# A minibinder on the strand edge of a bacterial WGR domain-containing protein

The surface covered in this study belonged to a bacterial WGR domain-containing protein. It comprised a glycine-rich strand edge, an adjoining sheet face with both charged and nonpolar side chains, and part of a helix. A 65-residue minibinder laid its first strand along the edge and its helix across the face.

Target sequence: MIKLYRKNSDGIEYWETWENKGEHTIHWGRAGDRGKSETVRGSFFRSAEKAVAAQIAEKKKEGFQEINDLETLMIEYAVEGMGSTADLDKRHRLEERMNETLGWTGLGNCDGGSIGSGTMEVCCFVVDFDIAAKAVSADLAGTEFANFTRIYREE

Starting binder: GSREDPITLEIGNEYRVEVFLDDDLVPVIEVWPKNEDVERTEPLMRRLEKRAPRAIRRLRRAAAA

The predicted pose of the binder on its target:
């Protein structure tokens, strides 16, 4: 899997590719938007892998690059003590939701969470905290996850 | 936060981690792979290094109260 980004005055563009069971997918858009997907097919003269490699090279020439120092976005909830099984189940559902939302909007991914000492948290790695915080807040509004105590950037 | 009342972390689907303070208030981190196929790689270890300091600060803050 390769994820490339280009920053400009209006925001961040993403372009990513992955392979699953021999099928190559390209997904692109503006960070925070779900974007577009396309399947890369090989031809008689060039494999799908070589076609993807050529597109990667073209994107890098266009100024797209990898980002290696993602920001950490935390979503925090209050629990009693070590939390209940219901709290843990809710955290796991939130982790799945964030992985889907952040992944399909080019913003990042969820990397699990924690529970204990009166707090439950979900940890996400994102390309831009401000864009991601807005997207997360909007996604969680009106759901069982709306009762977070804060969304914050971890140092 | 003692061994009996730790902060429990999950790092992706790869690790379960327990963080607590021992009797001398020294942080202890115990890490278990969530399945037998999990390998200790530099990217996975870096994710742990990003998560553990937060848990330690939470434990120390609770112990000071």
């Amino acid at each position: 899997m390769i994820k490339l980004y280009r920053k400009n005055s209006d925001g961040i563009e993403y372009w990513e590719t992955w392979e699953n069971k021999g099928e190559h997918t390209i997904h692109w858009g503006r960070a925070g938007d779900r974007g577009k997907s396309e399947t890369v097919r090989g031809s008689f003269f060039r494999s799908a892998e070589k076609a993807v490699a050529a597109q990667i090279a073209e994107k890098k020439k266009e100024g797209f690059q990898e980002i290696n120092d993602l920001e950490t976005l935390m979503i925090e909830y209050a629990v009693e003590g070590m939390g209940s099984t219901a709290d843990l189940d809710k955290r796991h559902r939130l982790e799945e939701r964030m992985n889907e939302t952040l992944g399909w909007t080019g913003l990042g991914n969820c990397d699990g969470g924690s529970i204990g000492s009166g707090t439950m948290e979900v940890c996400c790695f994102v390309v831009d905290f401000d864009i991601a915080a807005k997207a997360v807040s909007a996604d969680l509004a009106g759901t069982e996850f709306a009762n977070f105590t804060r969304i914050y950037r971890e140092e | 936060g003692s061994r009996e009342d730790p902060i429990t972390l999950e790092i992706g689907n790869e690790y379960r981690v327990e963080v607590f303070l021992d009797d001398d208030l020294v942080p202890v981190i115990e890490v278990w792979p969530k399945n037998e196929d999990v390998e200790r790689t530099e990217p996975l270890m870096r994710r742990l290094e990003k998560r553990a300091p937060r848990a330690i600060r939470r434990l120390r803050r609770a112990a000071a109260a």

All structures and effects on binding were computed with a model, and none was measured. Each candidate was made from, and compared with, the best design so far, called the incumbent. Substitutions always refer to the binder.

## 1. D5N and R47E

Binder loop residue D5 rested against target M82, while R47, in the binder helix, formed a salt bridge with target D111. With D5N and R47E, predicted binding was far weaker, and no reliable pose emerged. Placing a carboxylate near D111 may have turned attraction into repulsion, although D5N could also have contributed.

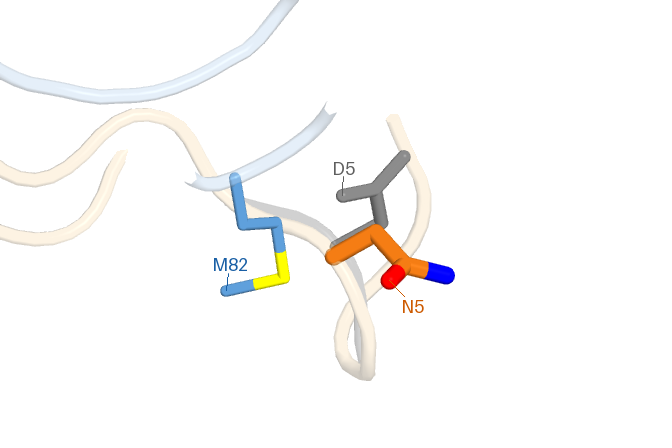
D5N near target M82, with the old side chain in gray, the new one in orange and target residues in blue. In every panel, a dashed line is a polar contact in that particular model; the text goes by what most predictions agree on, which may be fewer bonds.

## 2. R47L and R54Y

R47L was paired with R54Y. Besides the R47 bridge to D111, this affected a busy helix position: R54 bridged target E76 and E121, hydrogen-bonded to Y152 and touched E154, while lying near the positive R150. The candidate ranked far worse and could not be placed with confidence. Both arginines had lost their charge, so neither substitution could be singled out.

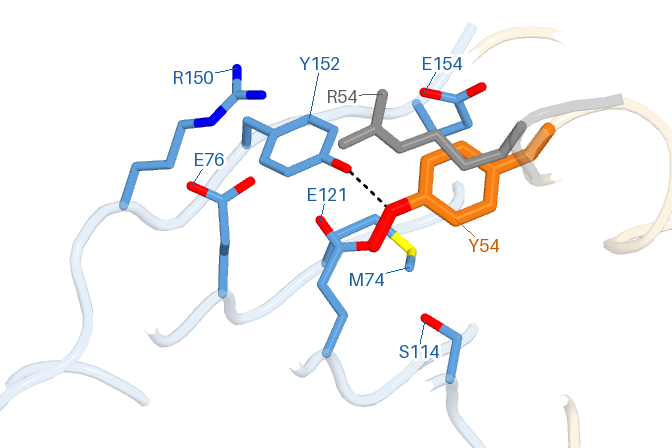
R54Y with target E76, E121, R150, Y152 and E154.

## 3. L9Y and I11R

On the binder strand, L9 lay against target S114 and I11 only grazed D111. The predicted effect of L9Y with I11R was strongly negative. No dependable pose was found, but the longer or bulkier side chains may have crowded the paired strands.

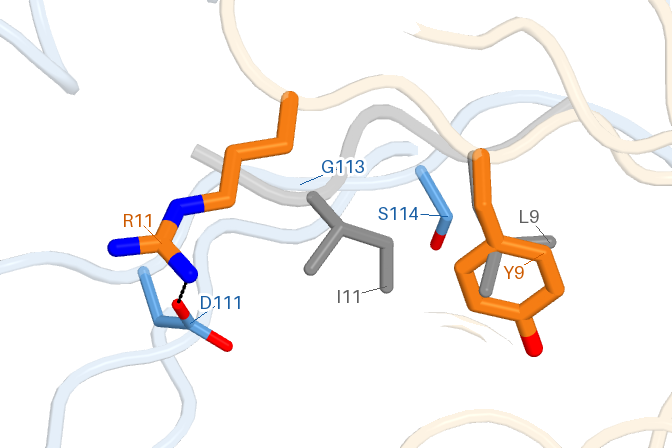
L9Y and I11R beside target D111, G113 and S114.

## 4. I7W and R57A

I7W replaced a strand residue that covered target G116 and S117, and R57A replaced the helix's salt-bridge partner for target E154. Predicted affinity decreased sharply, leaving the binding mode uncertain. An oversized indole, the missing charge, or both could have been responsible.

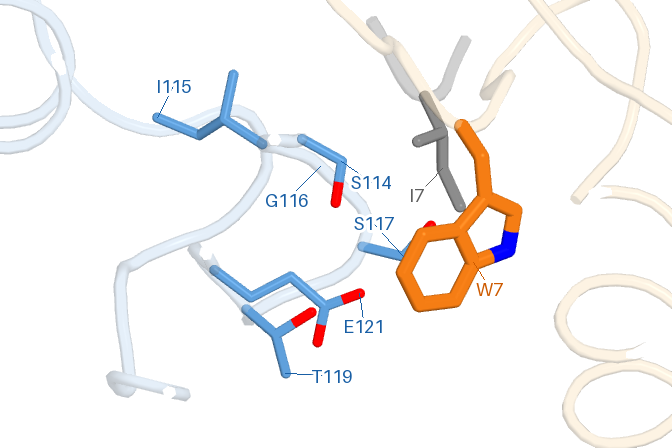
I7W near target I115, G116 and S117.

## 5. E10A and G12P

Binder E10 bridged target R91, hydrogen-bonded to H92 and paired its backbone with G113, though it sat near the like-charged E95. G12 made a backbone hydrogen bond with D111. Together, E10A and G12P were predicted to be very harmful, and gave no credible pose. Alanine lacks the carboxylate, while proline has no amide hydrogen and restricts the backbone, so either could have undone the pairing.

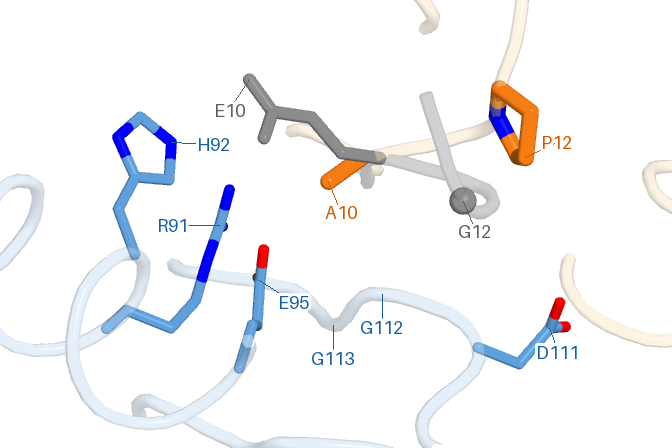
E10A and G12P with target R91, H92, D111 and G113.

## 6. I7L and I11T

I7L altered the side chain over target G116 and S117, and I11T the one at the fringe of D111. This pair ranked far worse, without a trustworthy pose. The original contacts did not explain so large an effect, though the isoleucines may have supported the binder's own fold.

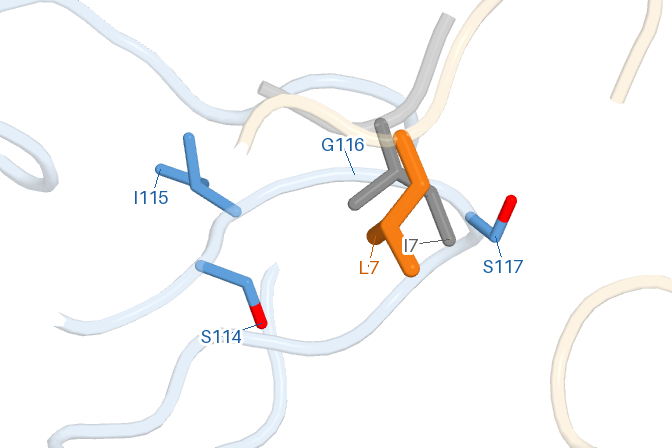
I7L beside target G116 and S117.

## 7. R47M and R54E

R47M and R54E again changed the arginines facing target D111 and the E76/E121 pair. Predicted binding was much weaker, and the model settled on no clear arrangement. Removing one positive charge and reversing another probably suited this acidic surface poorly.

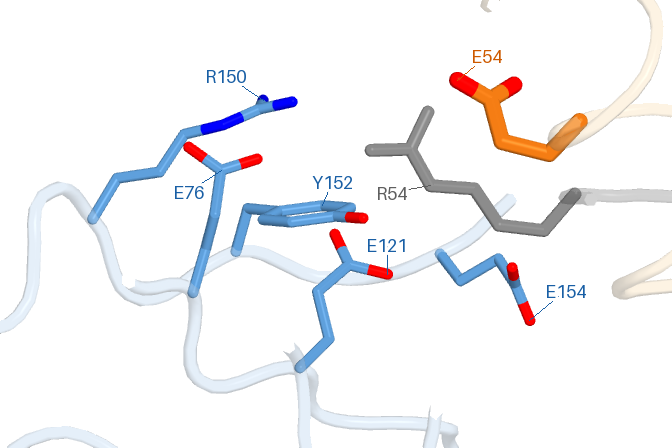
R54E among target E76, E121, R150, Y152 and E154.

## 8. D5H and T8L

D5H changed the loop contact with target M82, and T8L changed a strand residue whose backbone bonded to I115. Predicted affinity increased, and the candidate became the incumbent. H5 still touched M82, now joined by binder L8 and P6, and the bond to I115 survived. Fuller burial of the nonpolar methionine was a plausible reason, with the credit belonging to the pair.

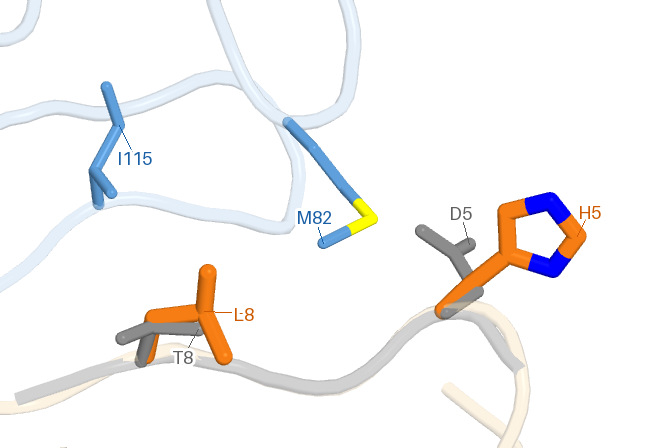
T8L and D5H with target M82 and I115.

## 9. L9F

L9F alone changed the side chain lying against target S114. It was predicted to be severely harmful, with no convincing pose. As in the tyrosine candidate, a large, rigid ring may not have fitted beside the strand edge.

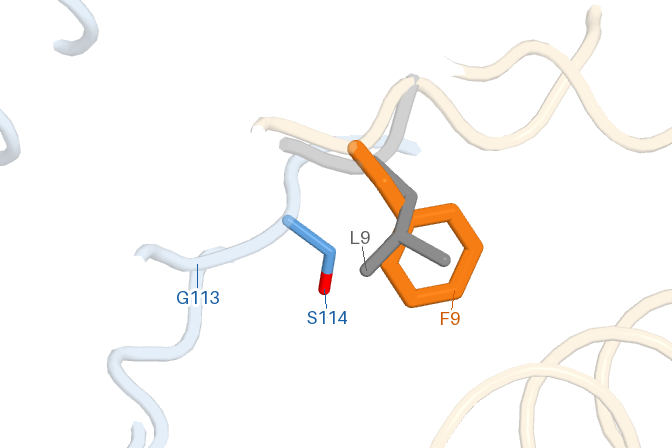
L9F next to target G113 and S114.

## 10. L8Y and L59M

Binder L8 touched target M82 and paired with I115, whereas helix residue L59 scarcely reached S117. L8Y with L59M ranked worse. Both new residues kept those contacts, but binder H5 lost M82. The tyrosine may have displaced it, although an effect of M59 could not be excluded.

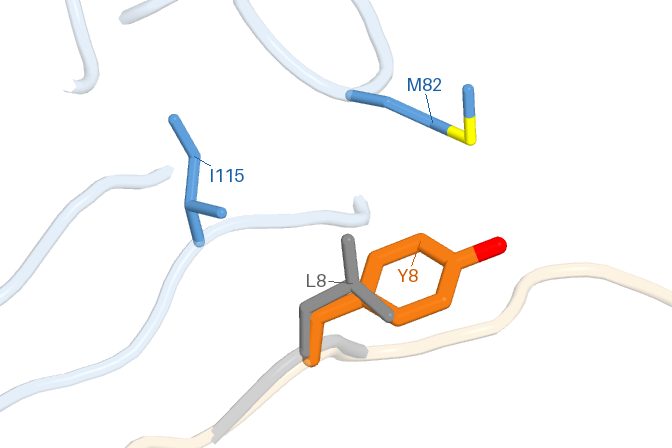
L8Y with target M82 and I115.

## 11. R54S

R54S shortened the arginine that bridged target E76 and E121, contacted Y152 and E154, and lay close to R150. Predicted binding was stronger, and this candidate took over as incumbent. S54 hydrogen-bonded to E121 and Y152. Elsewhere, binder R51 gained packing against G113, and R58 lost a bond to the G116 backbone. Relief of crowding and of repulsion from R150 may have outweighed the lost salt bridges.

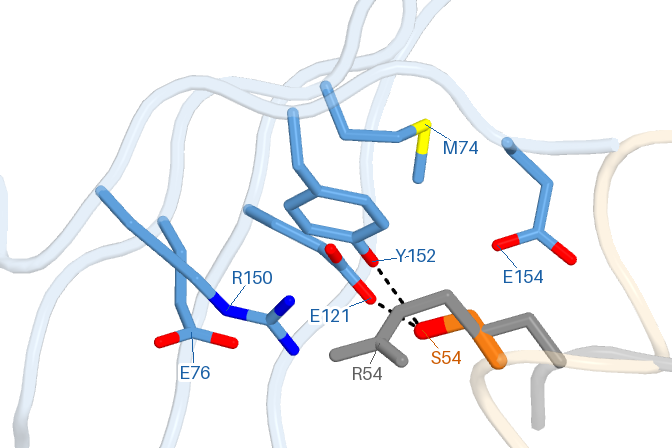
R54S with target E76, E121, R150 and Y152.

## 12. E10L and S54Y

E10L removed the carboxylate that engaged target R91 and H92, while S54Y enlarged the partner of E121 and Y152. The predicted effect was negative. The pose shifted: L10 lay against R91, G113 and S114, and Y54 touched M74 and E154 and hydrogen-bonded to S114 and E121. Binder R61 gained bridges to E121 and E154, but H5, L9 and G12 lost their contacts with M82, S114 and D111. The new interactions apparently did not repay the disturbance along the strand.

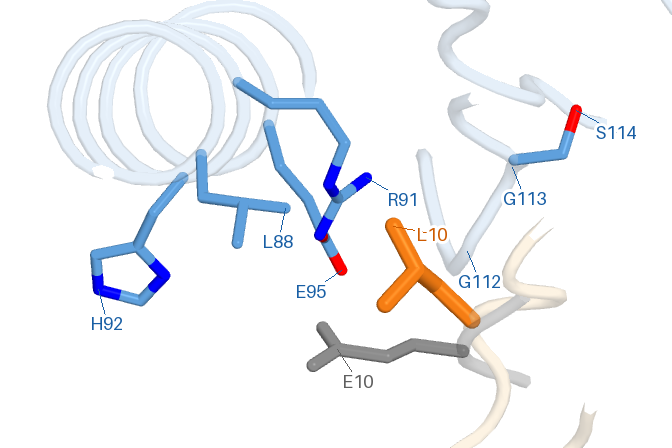
E10L near target R91, H92, G113 and S114.

## 13. L9H and R51K

Binder L9 contacted target S114, and helix residue R51 touched C123 and hydrogen-bonded to the backbone of D111 and G113. With L9H and R51K, predicted affinity decreased. H9 retained S114. K51 bridged D111 and kept its backbone bond there, but lost G113, and binder G12 also let go of D111. Lysine's more limited hydrogen bonding, or another ring at position 9, may have loosened the pairing.

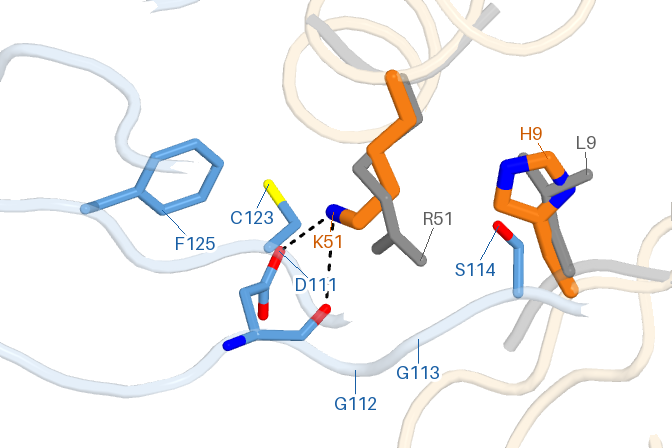
R51K and L9H with target D111, G113, S114 and C123.

## 14. L8M and L9I

L8M and L9I replaced neighbouring leucines, the first contacting target M82 and I115, the second S114. The candidate ranked better and became the incumbent. M8 kept the backbone bond but no longer packed against M82, and I9 stayed on S114. Binder K50 reached T72, while R51 lost G113. These contacts offered no clear explanation, though β-branched isoleucine may have steadied the strand.

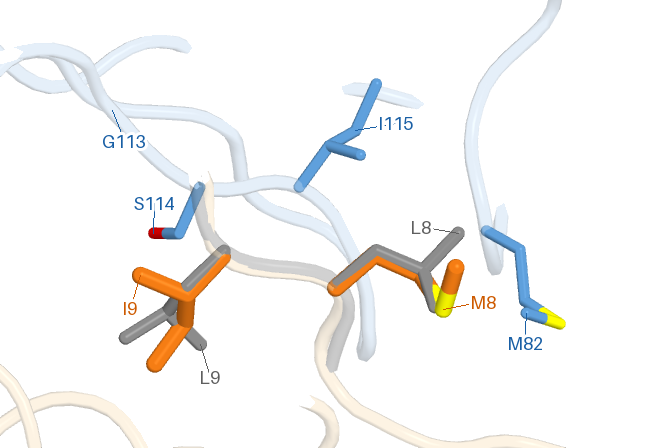
L8M and L9I with target M82, S114 and I115.

## 15. L59W

L59W enlarged a helix residue that only brushed target S117. Predicted binding was far weaker. W59 remained just as peripheral, while binder R51 regained G113 and K50 lost T72. Such modest changes did not account for the outcome, and the indole may instead have disturbed the binder's internal packing.

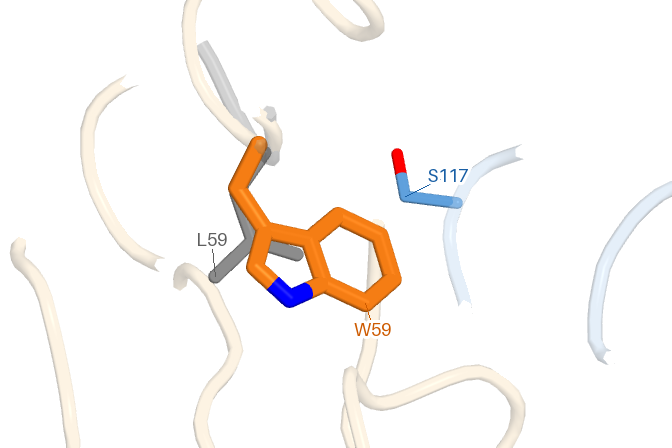
L59W near target S117.

## 16. E4V and R47M

Binder loop residue E4 hardly met target M82, whereas R47 bridged D111 and lay on F125. E4V with R47M had a strongly negative predicted effect, and no pose was secure. The lost salt bridge was the likelier cause, since every candidate lacking R47 fared similarly, though R47 was never replaced alone.

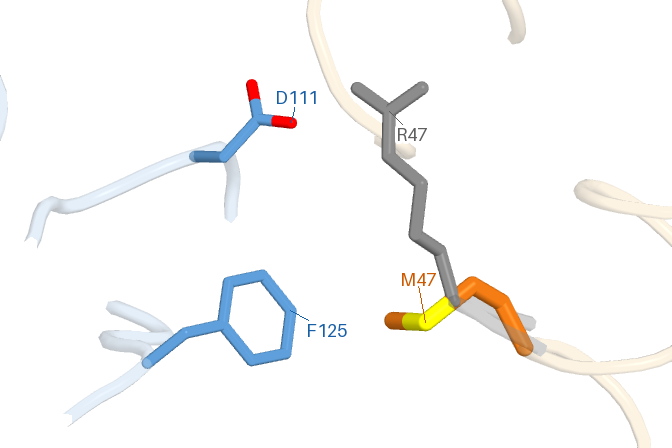
R47M with target D111 and F125.

## 17. M8A and R58V

Binder M8 paired with the backbone of target I115. Helix residue R58 hydrogen-bonded to S114 and T119 and bridged E121. Combining M8A and R58V ranked far worse and left the pose unresolved. Valine could not reproduce arginine's polar network, and alanine may also have weakened the strand.

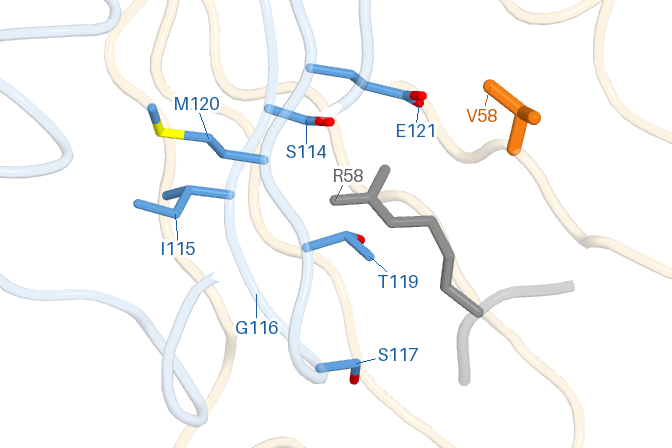
R58V laid onto the earlier design's pose, with target S114, T119 and E121.

## What the target asked of a binder

The best design was candidate 14, carrying D5H, T8M, L9I and R54S relative to the start. It ranked far better than the starting binder, and its interface was predicted with confidence.

Final binder: GSREHPIMIEIGNEYRVEVFLDDDLVPVIEVWPKNEDVERTEPLMRRLEKRAPSAIRRLRRAAAA

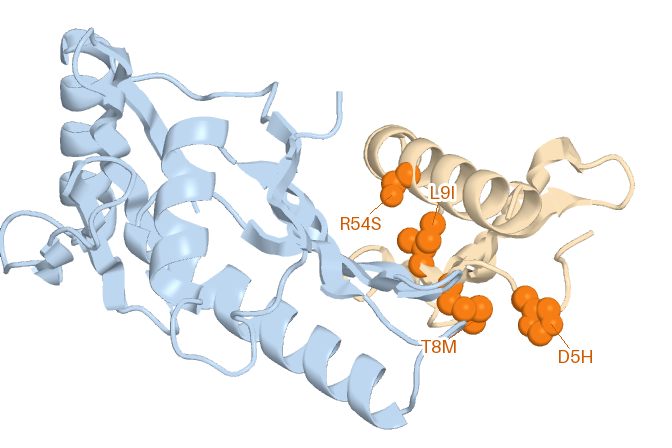
The final complex, with the target in pale blue, the binder in pale orange and side chains that differ from the start as orange spheres.

The predictions favored a binder whose backbone at positions 8, 10 and 12 paired with target I115, G113 and D111. Along that strand they favored isoleucine at 7, leucine or methionine at 8, a branched aliphatic residue at 9, glutamate at 10 for R91 and H92, and glycine at 12. Binder H5 and P6 covered target M82.

On the helix, the favored design kept R47 and R51 against target D111, K50 on T72 and F125, R57 against E154, and R58 against E121, S114 and T119. Position 54, near target R150, did best with a small polar serine.

The clearest things to avoid, each tested alone, were phenylalanine at 9 and tryptophan at 59. Evidence from paired substitutions also argued against removing R47, R58 or E10, replacing the isoleucines at 7 and 11, or putting proline at 12.